Substitutions in a minibinder against an EthD family reductase

The target, an EthD family reductase from Spongiibacter: MIKVSITYKNKEGGKFDHQYYAEQHLPMIKSLLGEACLKYEIDKGVSGPAPGSEPGVIAACHIYSPSQQAFMTAFSSVQKEILADVKNYTDISPAMQINEVVQG

The starting design, an 81-residue minibinder: GEAEKIAMETFEEFLKEIGDDEDFKKIALVIMVSFMFMMGLDFPKPLKELPDEQREEVLEVLKENYPGEFPEIEEKLKKAQ

Predicted structure:
Amino acid sequence: MIKVSITYKNKEGGKFDHQYYAEQHLPMIKSLLGEACLKYEIDKGVSGPAPGSEPGVIAACHIYSPSQQAFMTAFSSVQKEILADVKNYTDISPAMQINEVVQG
Amino acid sequence: GEAEKIAMETFEEFLKEIGDDEDFKKIALVIMVSFMFMMGLDFPKPLKELPDEQREEVLEVLKENYPGEFPEIEEKLKKAQ
């Protein structure tokens, strides 16, 4: 089982609509990916380590999939729809990485 | 394989539809390049033929996001031959 982590760094002047991301974007991804998305988690950054500091990551999601191949195949088929929706919640470019779920 | 073919065709279709929103285009290109690199795909010609200014904007984000992989990503985005 793998987890695709998609993170948005807190950038000066950057905009992120957390409500749209959680209520519209990720539910759409779950529907489009079908069985390739076992579940997902959505994070809103609260703070960095110092009291009152801004978070380094303003938002993130984690998509769980049976395998990298299952994720890549399903995403390839629907990437146009997913990408077209990004402008509705952010002007920040994300970073992506794939993780093996060792324990969870 | 088939997943690679689908990804390449969908990417090319999306580029035709993306329109003139430069900020959105940058985000979409960053995501597509990241995805294709993670899949081990070669980059299609429209991606390698980006205008210099646009390519450099995308590369700057990719360098920030993936500093270890950046030299390979940069080489792939430039001419493959």
């Amino acid at each position: 089982m793998i987890k695709v982590s998609i993170t948005y760094k807190n950038k000066e002047g950057g905009k992120f609509d957390h409500q749209y991301y959680a209520e519209q974007h990720l539910p759409m991804i779950k529907s489009l990916l079908g069985e390739a998305c076992l579940k997902y988690e959505i994070d809103k950054g609260v703070s960095g380590p110092a009291p009152g500091s801004e978070p380094g990551v303003i938002a993130a999601c984690h998509i769980y999939s049976p395998s990298q191949q299952a994720f890549m195949t399903a995403f390839s088929s629907v990437q146009k729809e997913i990408l077209a929706d990004v402008k509705n919640y952010t002007d920040i470019s994300p970073a992506m990485q794939i993780n093996e779920v060792v324990q969870g | 394989g088939e997943a690679e073919k689908i990804a390449m065709e969908t990417f090319e279709e999306f580029l035709k539809e993306i329109g003139d929103d430069e900020d959105f285009k940058k985000i979409a290109l960053v995501i597509m390049v990241s995805f294709m690199f993670m899949m081990g795909l070669d980059f299609p010609k429209p991606l390698k033929e980006l205008p210099d200014e646009q390519r450099e904007e995308v590369l700057e984000v990719l360098k920030e996001n993936y500093p270890g992989e950046f030299p390979e990503i940069e080489e792939k985005l430039k001419k493959a031959q």

The site on the target combines a helical surface, including M72, F75, Q79, K80 and L83, with a loop that runs through P94 into the strand from A95 to I98. Target lysines K9 and K11 lie nearby. The binder meets this site with helices 1, 2 and 4, and the starting design serves as the first lead. All structures and binding outcomes here are computed, not measured.

1. Is it correct to say that the I31L/E64D variant outperforms the starting design in binding the target? Prediction: No, it underperforms. In helix 2, leucine touches target L83 and P94 just as isoleucine does. In helix 4, the shorter acid trades a salt bridge with target K11 for a salt bridge and a backbone hydrogen bond with K9. These contacts do not explain the decline.

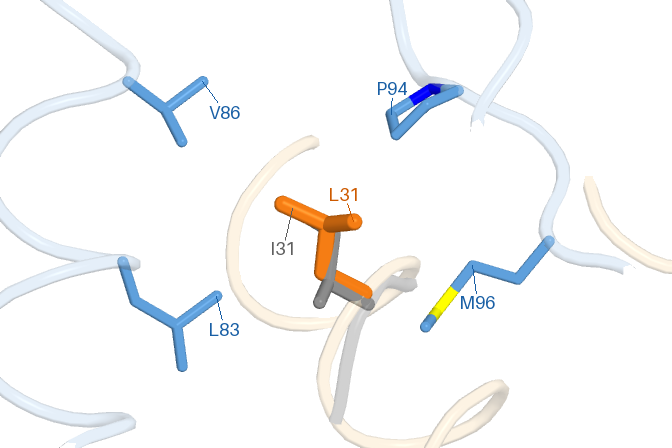
I31L beside target L83, V86, P94 and M96, with the old side chain in gray, the new one in orange and target residues in blue. Here and below, any dashes link polar atoms that lie close in one sampled model; only those that persist from model to model count as bonds in the text.

2. Is binding to the target enhanced by F14N/I27H/V30L? Prediction: No, it is greatly diminished. In the lead, F14 of helix 1 covers target K80, L83 and A84, while I27 and V30 of helix 2 rest on the target loop from D91 to S93. The variant cannot be placed reliably on the target. Making two hydrophobic contacts polar may be the cause, although the three substitutions cannot be separated.

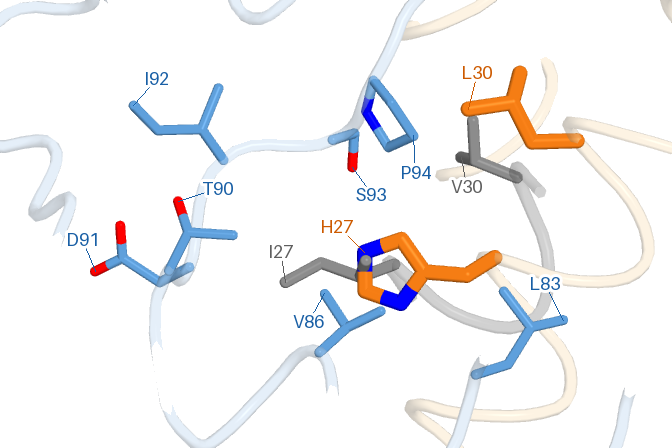
I27H and V30L with target L83, V86 and the loop from T90 to P94.

3. Is F24H/M38L worth synthesizing if my goal is tighter binding? Prediction: Yes, it likely binds better. Both positions lie in helix 2. Histidine keeps the phenylalanine's contacts with target A84 and K87, and replaces packing against L83 with a hydrogen bond to its backbone. Leucine remains a hydrophobic partner for target M96 and I98 and adds Q97. Either could supply the gain, which comes despite the loss of the salt bridge from binder E64 to target K11. This variant becomes the current lead.

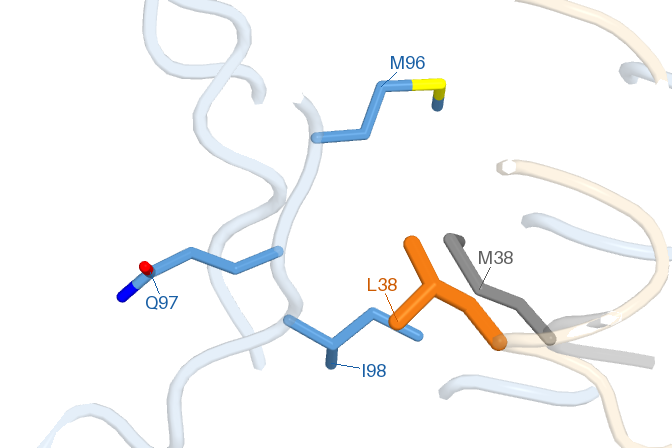
M38L next to target M96, Q97 and I98.

4. Does F11L/Y66R outperform the current lead? Prediction: No, it underperforms by a wide margin. In helix 1, F11 lies against target L83, whereas leucine only grazes Q79. At loop position 66, arginine retains the tyrosine's hydrogen bond to the backbone of target M96. Nearby binder residues lose contact with target S76 and S77. The loss of either aromatic ring could be responsible.

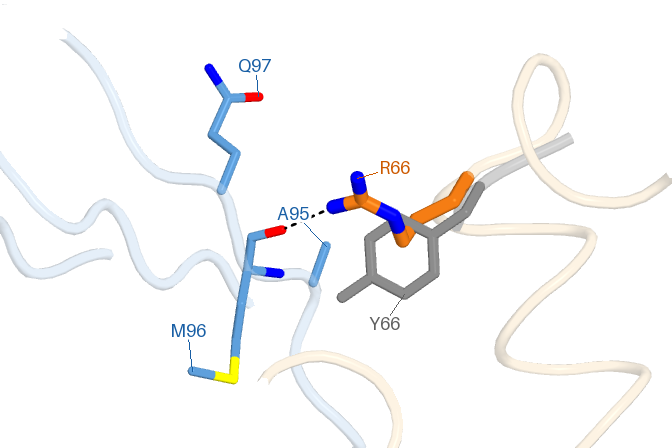
Y66R beside target A95, M96 and Q97.

5. Does I27K/I31Y/L38H enhance binding? Prediction: No, binding falls sharply. Along helix 2, lysine still meets target D91, tyrosine adds target F75 and M96 to the existing contacts with L83 and P94, and histidine keeps the strand packing while gaining a hydrogen bond to the backbone of target M96. The added contacts may be outweighed by crowding or by the cost of burying polar groups where aliphatic side chains sit in the lead.

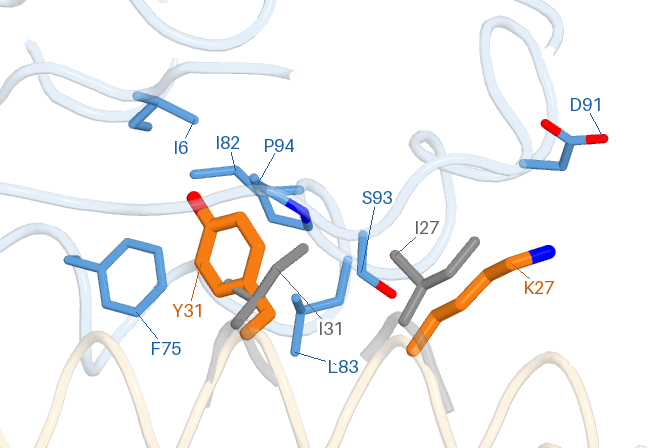
I31Y and I27K among target I6, F75, I82, L83, D91, S93 and P94.

6. Would F11W/I27F/Y66L be worth making for tighter binding? Prediction: No, it probably binds far worse. No dependable model of the complex emerges, so the new contacts are unknown. Larger rings may fit poorly where F11 meets target L83 and I27 meets target D91. A leucine side chain also cannot reproduce the hydrogen bond from Y66 to the backbone of target M96.

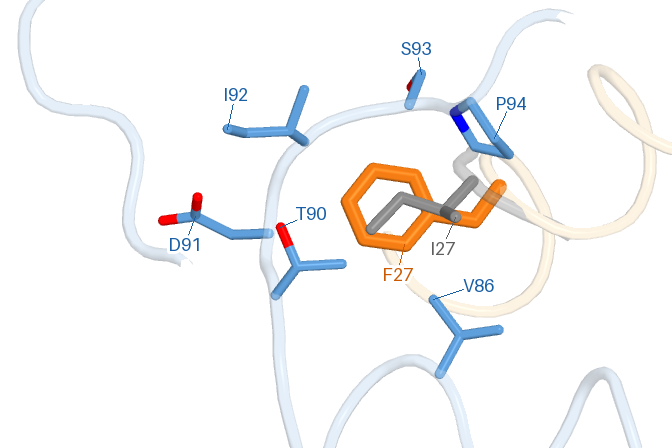
I27F with target V86 and the loop from T90 to P94.

7. Is it fair to say that F11N/V61I outperforms the current lead? Prediction: No, performance is on par. Asparagine gives up packing against target L83 and forms a hydrogen bond to Q79, which loses its bond to the backbone of binder A7. In helix 4, isoleucine firms up a marginal contact with target S93. The ring at binder position 11 appears dispensable, at least in this pairing. The lead is unchanged.

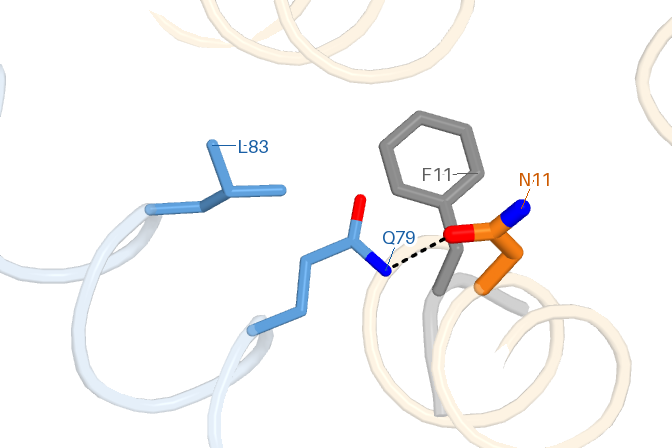
F11N near target Q79 and L83.

8. Is binding enhanced by the E17G/S34H variant? Prediction: No, it is much diminished. In the lead, E17 of helix 1 forms a salt bridge with target K80, and the small S34 of helix 2 sits against target M96. The variant's placement is too uncertain to interpret. Glycine removes the charge and tends to weaken helices, while histidine may be too bulky beside the strand, so either could contribute.

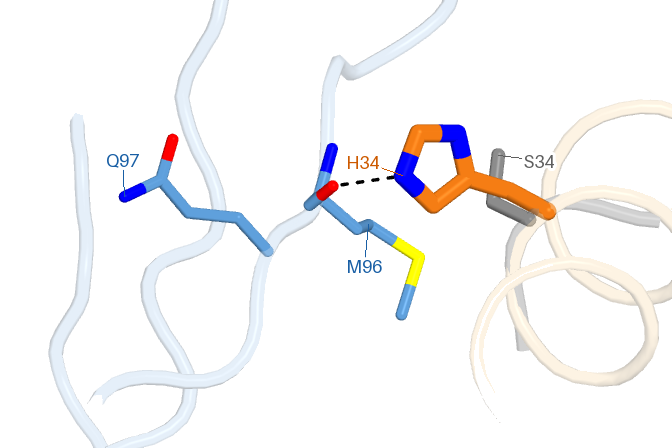
S34H beside target M96 and Q97.

9. If I want tighter binding, should I synthesize H24L/E49Q? Prediction: Probably not; binding looks unchanged. Leucine keeps contact with target K87 but loses A84 and the hydrogen bond to the L83 backbone. Binder position 49, in helix 3, has no lasting target contact in either form. This hints that the histidine's bond is inessential and that M38L may matter more in variant 3. Neither new substitution is kept.

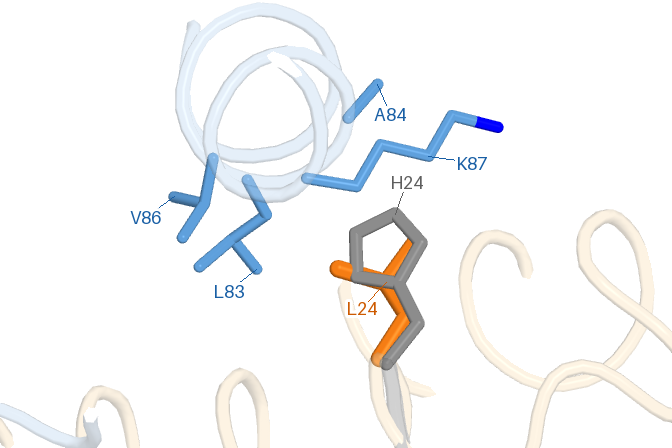
H24L among target L83, A84, V86 and K87.

10. Does the F11L/Y66W variant bind the target better than the current lead? Prediction: No, it underperforms. L11 only brushes target Q79 and L83, while tryptophan preserves the hydrogen bond to the backbone of target M96. Since variant 7 tolerates losing F11, suspicion falls on binder position 66, where the shape of tyrosine may count as well as its bond. A cost from leucine remains possible.

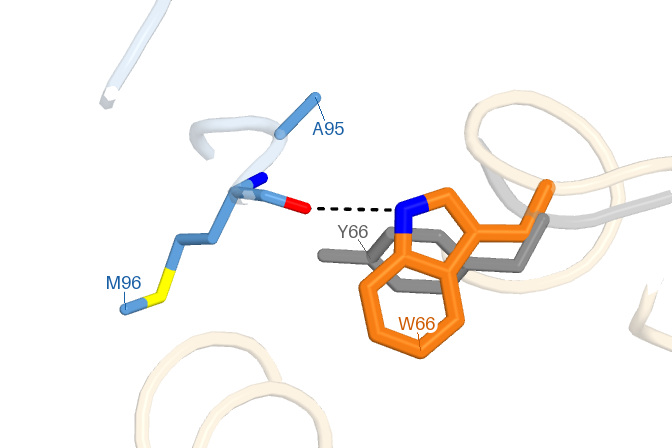
Y66W next to target A95 and M96.

11. Does I27F/N65E strengthen binding to the target? Prediction: No, it weakens it greatly. Phenylalanine touches target D91 as isoleucine does, but binder V30 loses contact with target S93. In helix 4, N65 packs against target A95 and donates a hydrogen bond to the P94 backbone; glutamate gives up both for a salt bridge with target K9. The charge pair may be a poor substitute, or the ring may disturb the fit along the loop.

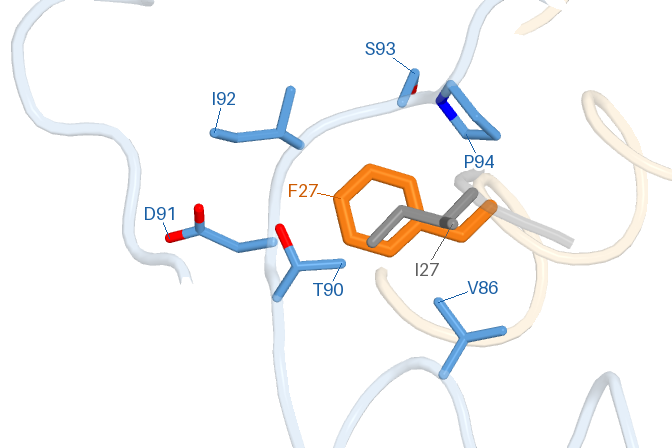
I27F alongside target V86, T90, D91, I92, S93 and P94.

12. Is A28N/I31L/L38R worth synthesizing for a tighter complex? Prediction: No, it probably binds much worse. In helix 2, asparagine maintains the alanine's contact with target L83, but L31 loses that residue and keeps only target P94. Arginine retains target M96 while losing Q97 and I98. Thinner hydrophobic packing and a charge on a nonpolar patch are plausible causes.

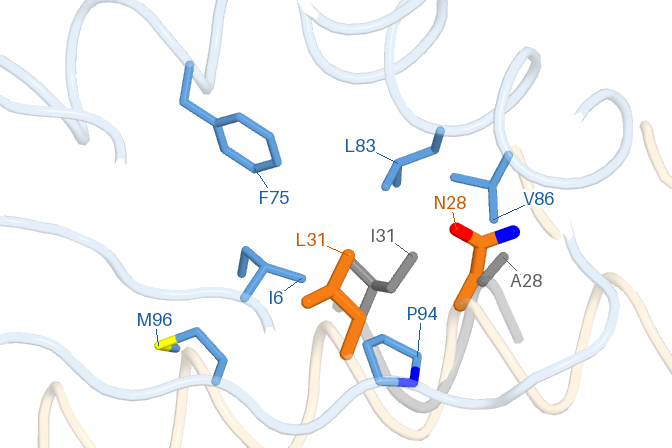
I31L and A28N with target I6, F75, L83, V86, P94 and M96.

13. Is it correct to say that A3I/E64D outperforms the current lead? Prediction: Yes, it does. Near the start of helix 1, isoleucine keeps the contact with target M72, though the backbone hydrogen bond to S76 disappears. Aspartate turns a glancing contact with target K9 into a salt bridge. Credit cannot be divided, but the presence of E64D here suggests that I31L may be the liability in variant 1. Both substitutions carry forward into the new lead.

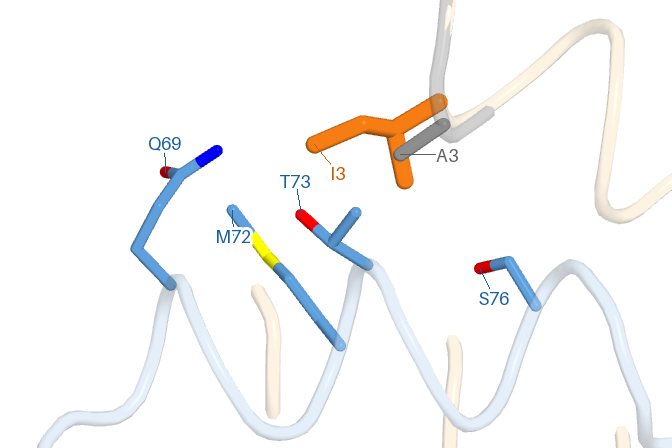
A3I near target Q69, M72, T73 and S76.

14. Is target binding enhanced by D21E/L38S/D64H? Prediction: No, it is severely diminished. Lengthening the acid at loop position 21 loses its salt bridge with target K87. Serine gives up the leucine's packing on target M96, Q97 and I98, making a backbone hydrogen bond to Q68 instead. Histidine replaces the salt bridge to target K9 with packing and a hydrogen bond. Losing two charge pairs and a hydrophobic contact together could well account for the drop.

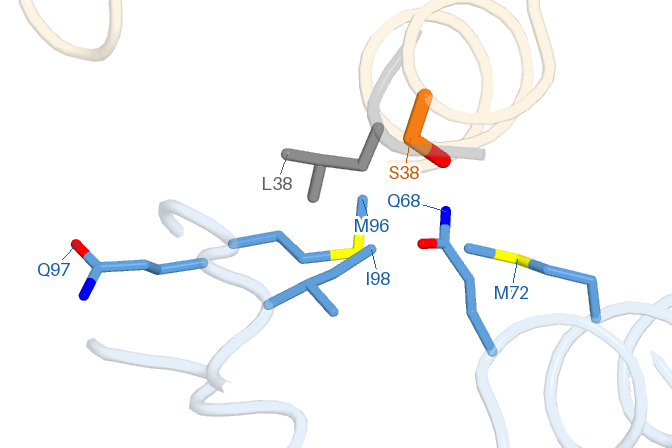
L38S among target Q68, M72, M96, Q97 and I98.

15. Would I3V/Y66N repay synthesis if I want stronger binding? Prediction: No, it probably binds far worse. Valine still touches target M72 and adds T73. In the lead, Y66 lies on target A95 and bonds to the M96 backbone, whereas the shorter asparagine scarcely reaches M96. Binder T10 also loses its hydrogen bond to target Q79. Removing the tyrosine seems the likelier cause, in keeping with the other replacements there.

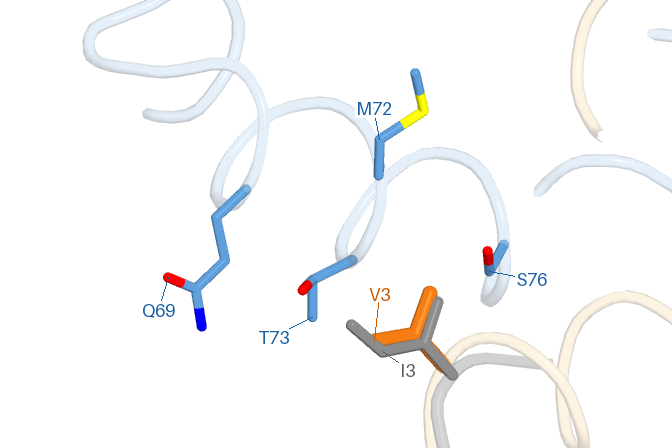
I3V near target Q69, M72, T73 and S76.

16. Does T10G/I27V outperform the current lead in binding the target? Prediction: No, the two are on par. In helix 1, glycine sheds the threonine's packing and its hydrogen bonds to target S76 and Q79. Valine, still branched and hydrophobic, touches target I92 and S93 as well as D91. Both changes may be harmless, or a gain may offset a loss. The lead stays as it is.

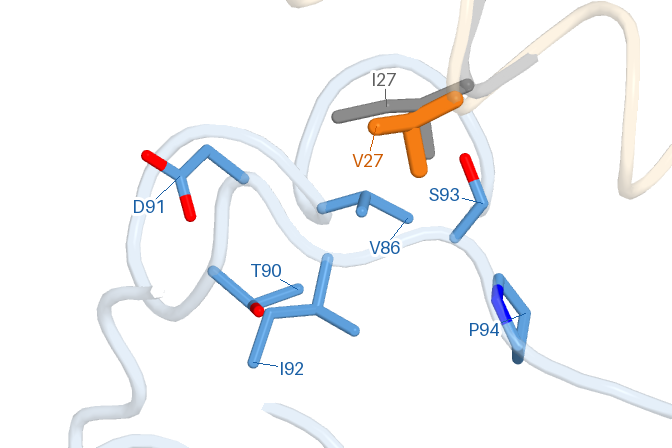
I27V with target V86 and the loop from T90 to P94.

17. Does the I6K/A7L/P46I variant enhance binding? Prediction: Yes, binding is enhanced. In helix 1, lysine gives up packing on target S76 and S77 and only skims Q79. Leucine keeps the alanine's contact with target S76 and its backbone hydrogen bond to Q79. Position 46, in helix 3, has no steady target contact before or after. Binder D64 gains a salt bridge with target K11, so the benefit may be indirect; contacts at the substituted positions do not explain it. This variant becomes the current lead.

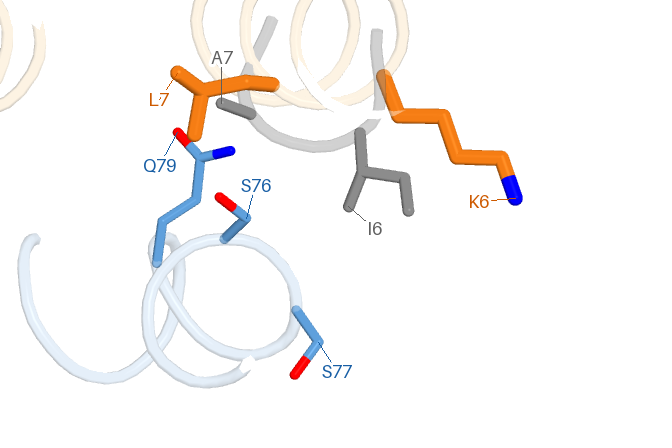
A7L and I6K beside target S76, S77 and Q79.

18. Is A28V/V61E worth synthesizing if my goal is tighter binding? Prediction: Probably not; binding looks unchanged. Valine makes fuller contact with target L83 than alanine does. Where V61 only grazes target S93, glutamate forms a hydrogen bond to it and a salt bridge with target K11. Binder D21, however, loses its salt bridge with target K87, which may offset these additions. Neither substitution is kept.

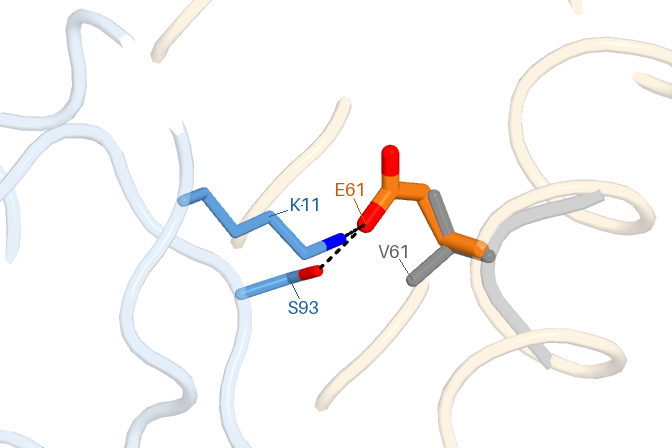
V61E with target K11 and S93.

The best design overall is variant 17, which carries A3I/I6K/A7L/F24H/M38L/P46I/E64D relative to the start. It is predicted to bind far better than the starting design, and its interface is modelled with confidence.

Its sequence: GEIEKKLMETFEEFLKEIGDDEDHKKIALVIMVSFMFLMGLDFPKILKELPDEQREEVLEVLKDNYPGEFPEIEEKLKKAQ

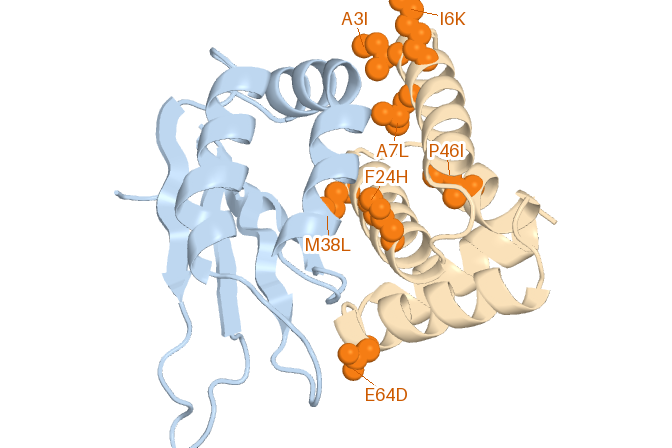
The whole final complex, with the target in pale blue, the binder in pale orange and the side chains that differ from the start as orange spheres.

What does this target want from a binder? Because substitutions always come in groups, preferences at single positions are inferences. The predictions favor a hydrophobic center, with binder F14 and I31 on target L83, binder F35 and M39 on target F71 and M72, and binder L38 across target M96 to I98. They also favor a branched aliphatic residue, isoleucine or valine, at binder position 27, and perhaps a small one at 34.

Around that center, the predictions favor hydrogen bonds from binder N65 and Y66 to the backbone of target P94 and M96. Acids suit the surrounding lysines, with binder E17 facing target K80, binder D21 facing target K87, and binder D64 facing target K9 and K11. Binder positions 10, 24 and 61 look more permissive, and the improved designs accommodate larger aliphatic residues at 3 and 7.

The changes to avoid are those that recur in variants with weaker predicted binding: replacing binder Y66 or I31, putting a ring or a charge at 27, and making 38 polar or charged.